User: What is the target, and how does the starting design sit on it?

Advisor: The target is large ribosomal subunit protein uL29 from Katanobacteria, and the binder is an antibody Fv.

Target: MAKQKERLAELREKTADELQIQVAETTKDFLKRSVDRHFSDSVKSHVLRDMRKDRARMLTIRSEKLKDNN

Starting design: VH: QVHLVQSGAEVKEPGSSVTVSCKASGGFSSNKSVSWVRQAPGQGLEWMGGIIPKRGITTSAQRFQGRVTFTADESTTTVYMDLSSLRSDDTAVYYCARGLSFYDYDSGRYLFIDLLSWGQGTLVTVSS VL: EIVMTQSPATLSLSSGERATLSCRASRSVGDDLAWYQQKPGQAPRLLIYDASLRLTGFSARFAGSGSGTEFTLTISSLQSEDSAIYYCQQQHSGSDPTFGQGTKVEIK

Predicted structure:
Amino acid sequence: MAKQKERLAELREKTADELQIQVAETTKDFLKRSVDRHFSDSVKSHVLRDMRKDRARMLTIRSEKLKDNN
Amino acid sequence: QVHLVQSGAEVKEPGSSVTVSCKASGGFSSNKSVSWVRQAPGQGLEWMGGIIPKRGITTSAQRFQGRVTFTADESTTTVYMDLSSLRSDDTAVYYCARGLSFYDYDSGRYLFIDLLSWGQGTLVTVSS
Amino acid sequence: EIVMTQSPATLSLSSGERATLSCRASRSVGDDLAWYQQKPGQAPRLLIYDASLRLTGFSARFAGSGSGTEFTLTISSLQSEDSAIYYCQQQHSGSDPTFGQGTKVEIK
Repeated sequence: MAKQKERLAELREKTADELQIQVAETTKDFLKRSVDRHFSDSVKSHVLRDMRKDRARMLTIRSEKLKDNN
Repeated sequence: QVHLVQSGAEVKEPGSSVTVSCKASGGFSSNKSVSWVRQAPGQGLEWMGGIIPKRGITTSAQRFQGRVTFTADESTTTVYMDLSSLRSDDTAVYYCARGLSFYDYDSGRYLFIDLLSWGQGTLVTVSS
Repeated sequence: EIVMTQSPATLSLSSGERATLSCRASRSVGDDLAWYQQKPGQAPRLLIYDASLRLTGFSARFAGSGSGTEFTLTISSLQSEDSAIYYCQQQHSGSDPTFGQGTKVEIK
């Protein structure tokens, strides 16, 4: 698993606009995978959980960046 | 803010090649991409292709295959577009633009979408 | 190749009017549609992604809508700084991204 620290650093390098777009794309991918889970094997459940956590990180970091711009 | 600074204007002979550089502020990340878009005088926009420097992945629009090459130098955070076999209808402003790239499961390809930061443009004139 | 067709070519309106710009795709692109604004002498600027999601640097006067093959950009109360050429771009997987030919918006 990629270290949480490295992932956070990568996300913090993105602008608020980039994070906005990344969140939207991750949301679409999450919804597609949720539908496809019905036809896929057991490994998919931790993938969906990891995606939710990553999306939460993106939203938190974006919020921080918007505060800093104020 | 991300700033992209491109190399200067060029005048070229037909049949020759041109290299346009694009230096991006900040580092490369795994899903940051640089696309190239050109605009002939008084015309619309045409996507040429792009590169994901961190992954070493390039793509070229079908109409430029065989003529365009994209490379990157991570140490200088610079990407390059090489266009060969120039002809007069290649006269255009060439933009680099930074966006995100996402892996598309259905097509098995990386998508180069949503170009957020653009360079100032480089005019390449190919004499007739 | 997915061909994007914009109409009208030029839209001349008075300040404060509603501008409606149309974009049609030659086949379905779902919501994989972006709008760009380009002012004279400047690079394009991303305005709308995923057909309807506006970047925070643009006024809420800008709204994107549509899906599939038919898309619309609306400017609810046209201001002088909105004079520009607007391009739609499809970003659908399995195809090279392509732009429409642009709609020029100008203030009378």

All structures and binding effects here come from computation rather than measurement. Numbering is sequential along each chain; binder residues carry VH or VL, and unlabelled residues are the target's.

CDR-H1 reaches Glu10, Glu13, Lys14 and Gln22. CDR-H3 lies along a helix, against Asp17, Glu18, Ile21, Gln22 and Glu25. VL covers Gln20 and Ala24 and forms salt bridges with Lys28.

User: What does VL p.Leu53Arg do in the first trial?

Advisor: VL Leu53, in CDR-L2, only grazes Ala24. The substitution is predicted to destabilize the complex greatly, so the starting design remains the current lead. No reliable pose emerges. A positive charge near Lys28 may be unwelcome, but the contacts cannot establish that.

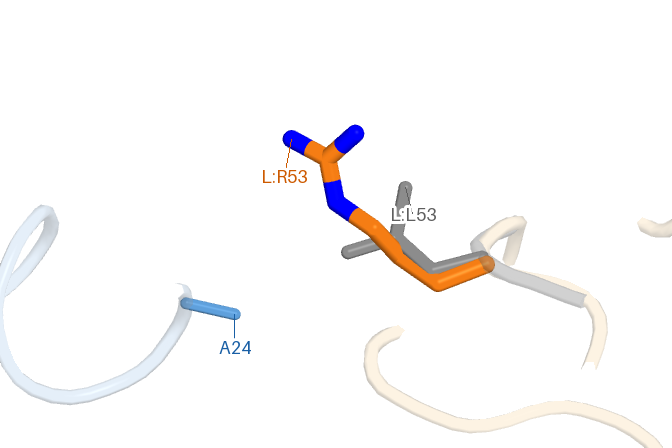
VL p.Leu53Arg near Ala24, overlaid on the earlier pose, with the old side chain gray, the new one orange and target residues blue. Dashes in these pictures mark polar contacts in a single prediction; a bond that most other predictions lack is treated as absent in the text.

User: What about VH p.Leu116Ile with VL p.Tyr49Phe?

Advisor: VH Leu116, in CDR-H3, rests against Asp17, Glu18 and Ile21. Framework residue VL Tyr49 covers Gln20, Ile21 and Ala24, hydrogen bonding to Gln20. The pair is predicted to stabilize the complex, and both enter the current lead. VH Ile116 touches Glu18 and Ile21, while VL Phe49 keeps the packing without the hydrogen bond. Nonpolar contact around Ile21 may matter more than that bond, though neither substitution can be credited alone.

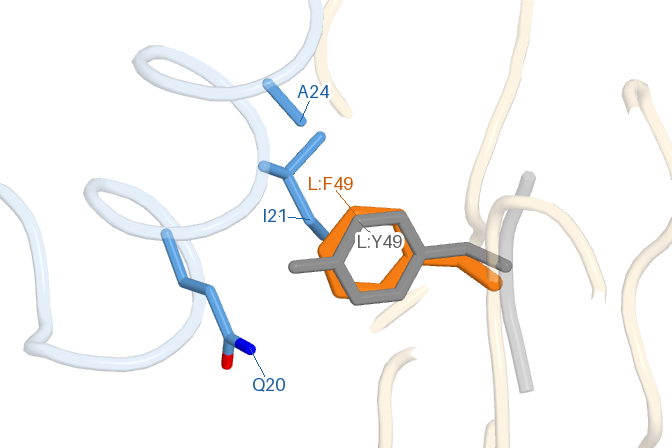
VL p.Tyr49Phe with Gln20, Ile21 and Ala24.

User: And VH p.Lys32His?

Advisor: In the current lead, VH Lys32 of CDR-H1 forms a salt bridge with Glu18. Histidine is predicted to stabilize the complex and is carried forward. It lies against Glu13, Lys14 and Glu18 and hydrogen bonds to Glu18, while VH Ser29 gains contacts with Glu10 and Lys14. The compact ring probably seats the loop better than a flexible lysine.

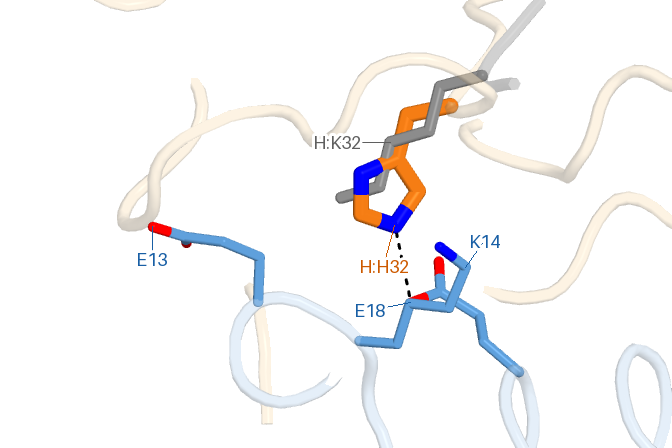
VH p.Lys32His with Glu13, Lys14 and Glu18.

User: How does VH p.Ile116Thr fare with VL p.Asp50Asn?

Advisor: VH Ile116 now contacts Asp17, Glu18 and Ile21, and VL Asp50 pairs with Lys28. Predicted stability is about the same, so neither is kept. Threonine touches only Asp17, and asparagine loses the salt bridge. VL Asp31 also pairs with Lys28, which may cushion that loss.

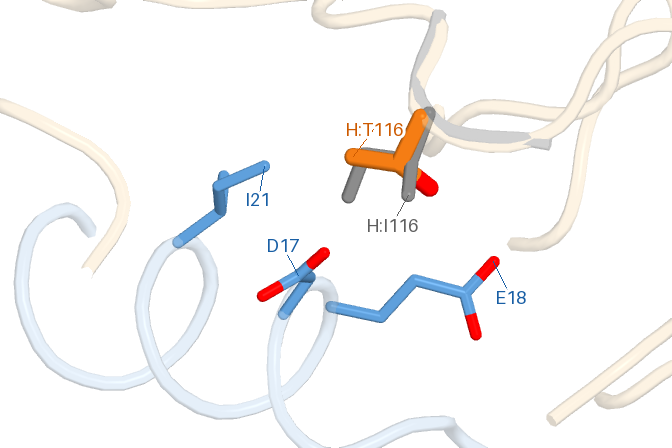
VH p.Ile116Thr with Asp17, Glu18 and Ile21.

User: What happens with VH p.Arg98Thr?

Advisor: VH Arg98, in CDR-H3, forms a salt bridge with Glu18 and hydrogen bonds to the Glu13 backbone. This trial is predicted to destabilize the complex. Threonine makes no lasting contact, and VH His32 loses Glu13 and Lys14. Arginine's reach and charge probably anchor this acidic patch.

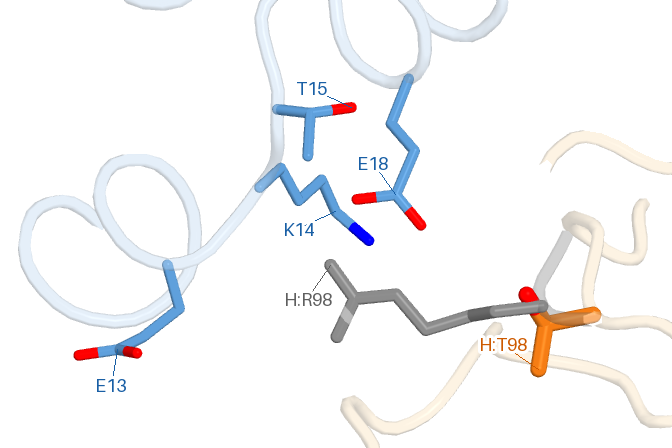
VH p.Arg98Thr with Glu13, Lys14, Thr15 and Glu18.

User: And VL p.Leu55Ile?

Advisor: VL Leu55, in CDR-L2, leans on Asp17. The prediction shows little change in stability, and leucine stays. Isoleucine adds contact with Ile21, but the two similar side chains seem to serve equally well.

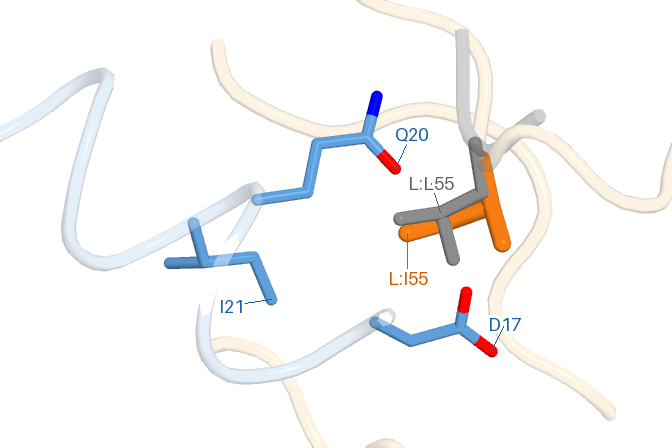
VL p.Leu55Ile with Asp17, Gln20 and Ile21.

User: What about VH p.Leu100Arg with VL p.Leu55Phe?

Advisor: VH Leu100, in CDR-H3, nestles among Lys14, Glu18, Ile21 and Gln22, while VL Leu55 meets Asp17. Together the substitutions are predicted to destabilize the complex severely, and no dependable pose is found. Charge beside Ile21 or crowding by the ring could be responsible; the trial cannot separate them.

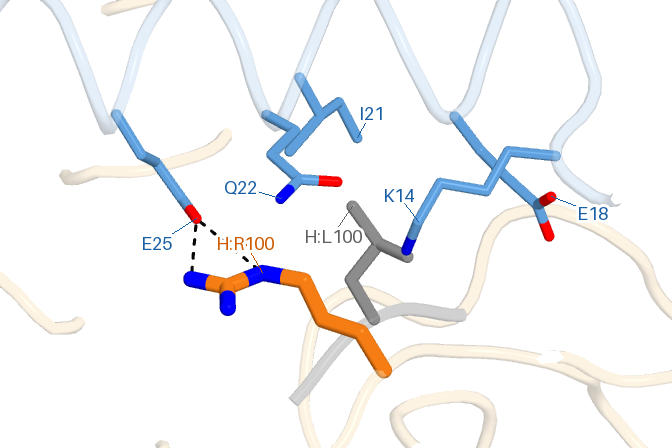
VH p.Leu100Arg with Lys14, Glu18, Ile21, Gln22 and Glu25.

User: What comes of VH p.Ser29Tyr with VH p.Phe102Asn?

Advisor: VH Ser29 touches Glu10 and hydrogen bonds to Lys14; VH Phe102 lies against Gln22 and Glu25. A large destabilization is predicted. Tyrosine contacts Glu10 and Glu13 without the hydrogen bond, asparagine hardly reaches the helix, and VH Asp114 comes close to the like-charged Glu25. Either added bulk in CDR-H1 or lost packing in CDR-H3 might unseat the binder.

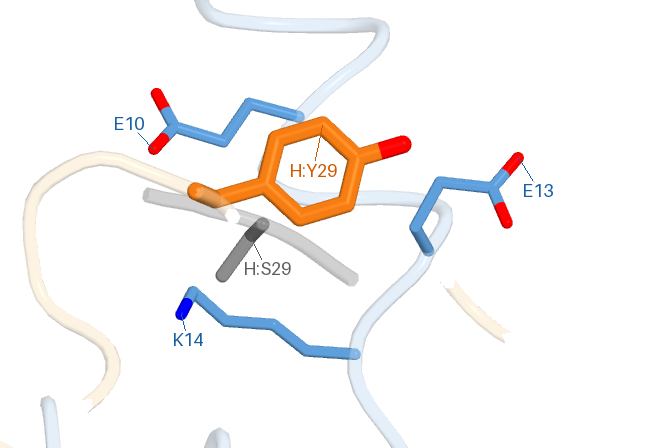
VH p.Ser29Tyr with Glu10, Glu13 and Lys14.

User: And VH p.Ile116Val with VL p.Thr56Glu?

Advisor: VH Ile116 contacts Asp17, Glu18 and Ile21. VL Thr56 hydrogen bonds to Arg62 and, through its backbone, to Gln20. The pair is predicted to leave stability essentially unchanged and is not adopted. Valine loses Ile21, while glutamate keeps the backbone bond and forms a salt bridge with Arg62. The effects may cancel, or both may be small.

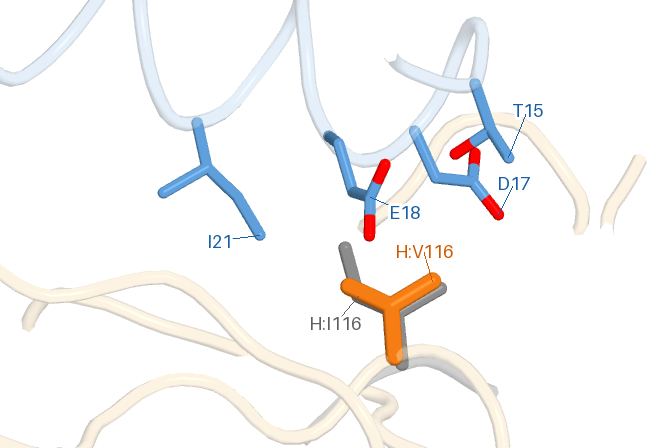
VH p.Ile116Val with Thr15, Asp17, Glu18 and Ile21.

User: What does VH p.Leu100Phe do?

Advisor: VH Leu100 touches Lys14, Glu18, Ile21 and Gln22. Phenylalanine is predicted to destabilize the complex. It retains only Glu18 and Ile21, and the hydrogen bonds from VH Asn31 to Gln22 and VH Arg98 to Glu13 disappear. The rigid ring probably fits poorly and displaces its neighbours.

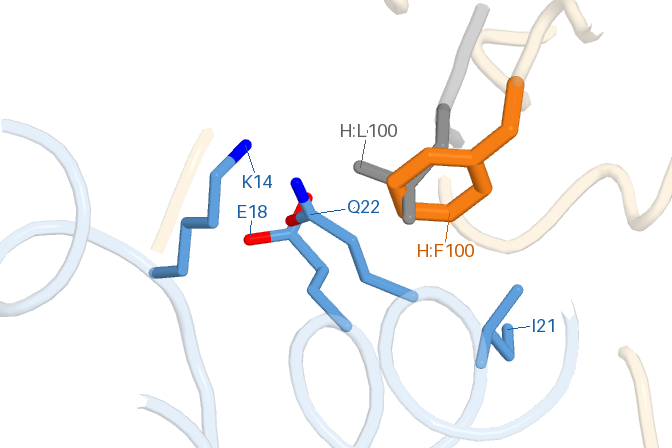
VH p.Leu100Phe with Lys14, Glu18, Ile21 and Gln22.

User: And VL p.Leu53Met?

Advisor: VL Leu53 just brushes Ala24. No real shift in stability is predicted, so the current lead stands. Methionine makes no persistent contact. This peripheral position seems to tolerate another nonpolar residue, which suggests that arginine's problem is charge or bulk.

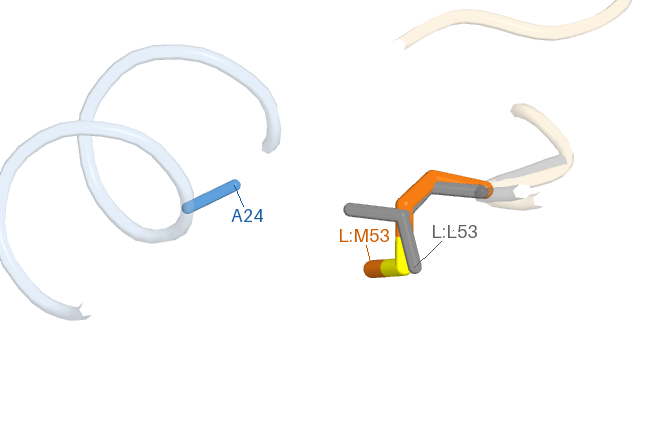
VL p.Leu53Met near Ala24.

User: How about VH p.Ile116Met with VL p.Phe49Val?

Advisor: VH Ile116 meets Asp17, Glu18 and Ile21, and VL Phe49 spans Gln20, Ile21 and Ala24. This combination is predicted to destabilize the complex. Methionine preserves its position's contacts, whereas valine reaches only Ile21. Losing the broad ring is a plausible cause, though methionine may contribute.

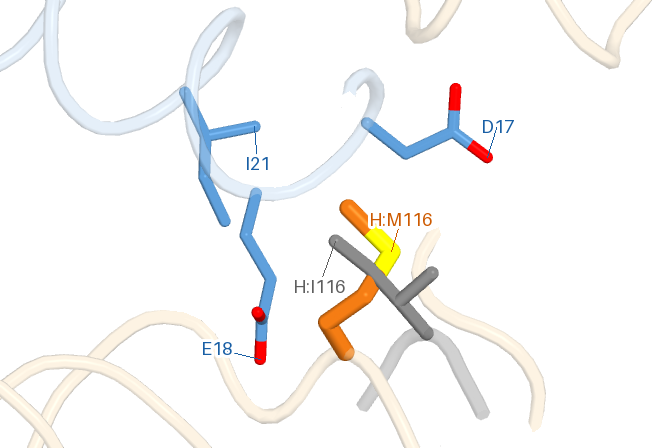
VH p.Ile116Met with Asp17, Glu18 and Ile21.

User: What about VH p.Leu100Thr?

Advisor: Leucine here links Lys14 and Glu18 with Ile21 and Gln22. With threonine, the complex is predicted to be less stable. It scarcely touches Ile21, and VH Phe102 loses Gln22. Given the phenylalanine result, the site appears to need leucine's size and shape as well as its nonpolar character.

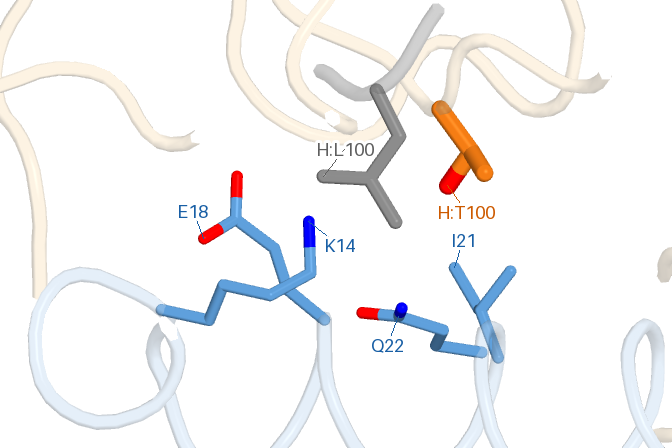
VH p.Leu100Thr with Lys14, Glu18, Ile21 and Gln22.

User: And VH p.Leu100Tyr with VL p.Thr56Gly?

Advisor: VH Leu100 sits among Lys14, Glu18, Ile21 and Gln22, and VL Thr56 bonds to Gln20 and Arg62. Destabilization is predicted. Tyrosine shifts toward Gln22 and Glu25, and glycine loses both hydrogen bonds. A misfitting ring would agree with the phenylalanine trial, but either substitution could be at fault.

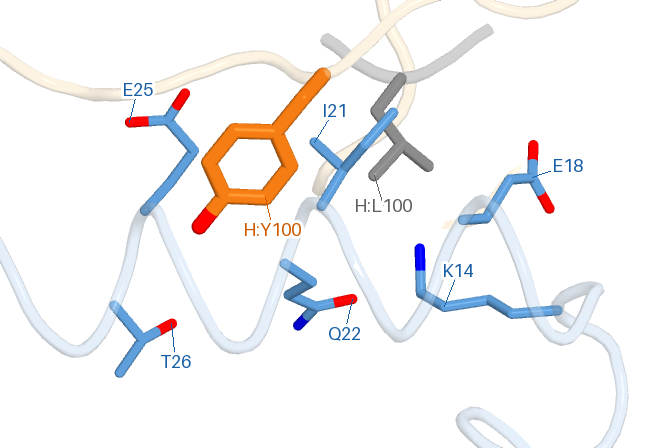
VH p.Leu100Tyr with Lys14, Glu18, Ile21, Gln22, Glu25 and Thr26.

User: What happens with VH p.His32Tyr and VL p.Phe49Tyr?

Advisor: VH His32 contacts Glu13 and Lys14 and hydrogen bonds to Glu18; VL Phe49 covers Gln20, Ile21 and Ala24. The pair is predicted to destabilize the complex sharply. VL Tyr49 regains its Gln20 bond but loses Ala24. VH Tyr32 holds no stable contact, and VH Asn31 loses its bonds to Lys14 and Gln22. The larger ring may disrupt CDR-H1, although this trial does not isolate it.

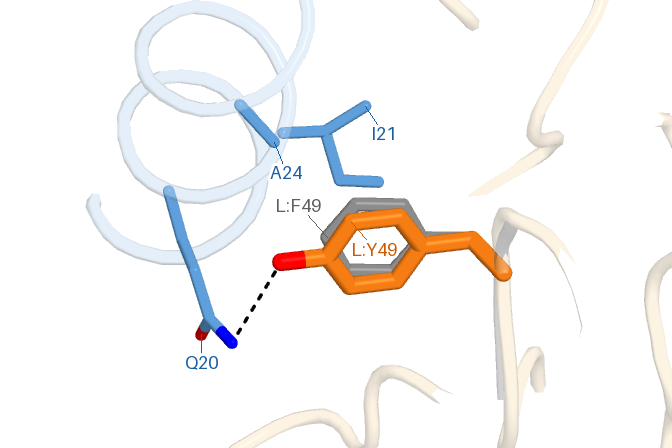
VL p.Phe49Tyr with Gln20, Ile21 and Ala24.

User: And VH p.Ile116Tyr?

Advisor: VH Ile116 rests on Asp17, Glu18 and Ile21. Tyrosine is predicted to destabilize the complex. It touches Glu18 and Ile21 and adds a hydrogen bond to Glu18, but VH Ser30 loses its bonds to Glu10. The bulk probably shifts the binder enough to loosen CDR-H1.

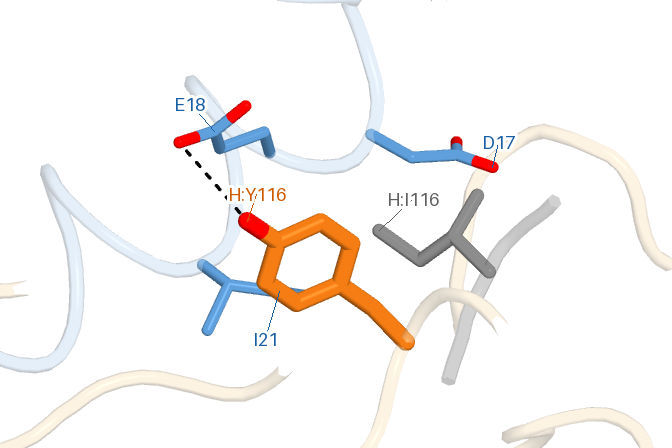
VH p.Ile116Tyr with Asp17, Glu18 and Ile21.

User: Which design is best overall?

Advisor: The one carrying VH p.Lys32His, VH p.Leu116Ile and VL p.Tyr49Phe. Its complex is predicted to be far more stable than the starting one, with moderate confidence in the modelled interface.

Final design: VH: QVHLVQSGAEVKEPGSSVTVSCKASGGFSSNHSVSWVRQAPGQGLEWMGGIIPKRGITTSAQRFQGRVTFTADESTTTVYMDLSSLRSDDTAVYYCARGLSFYDYDSGRYLFIDLISWGQGTLVTVSS VL: EIVMTQSPATLSLSSGERATLSCRASRSVGDDLAWYQQKPGQAPRLLIFDASLRLTGFSARFAGSGSGTEFTLTISSLQSEDSAIYYCQQQHSGSDPTFGQGTKVEIK

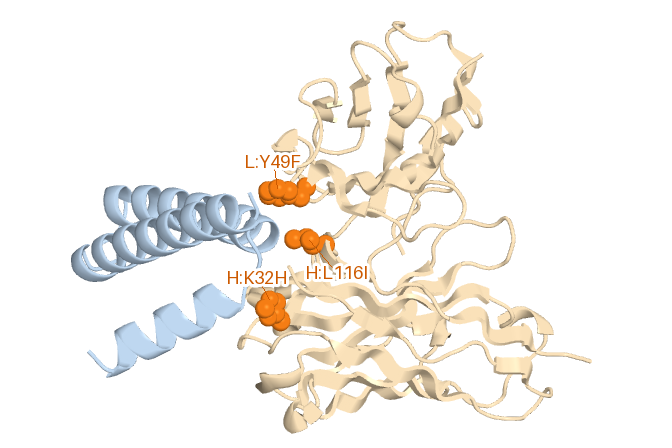
The whole final complex, with the target pale blue, the binder pale orange and side chains that differ from the start as orange spheres.

User: What does this target want from a binder?

Advisor: The predictions favor nonpolar packing around Ile21, with leucine at VH 100, a compact side chain such as isoleucine at VH 116, and phenylalanine at VL 49. Around Glu13, Lys14 and Glu18, they favor the polar contacts of VH Arg98 and VH His32. Paired trials more tentatively support keeping VH Ser29 small and polar and VH Phe102 aromatic.

VL 50, 55 and 56 tolerate some changes, but new contacts alone bring no assured gain. The predictions argue against rings or threonine at VH 100, tyrosine at VH 116, threonine at VH 98 and arginine at VL 53.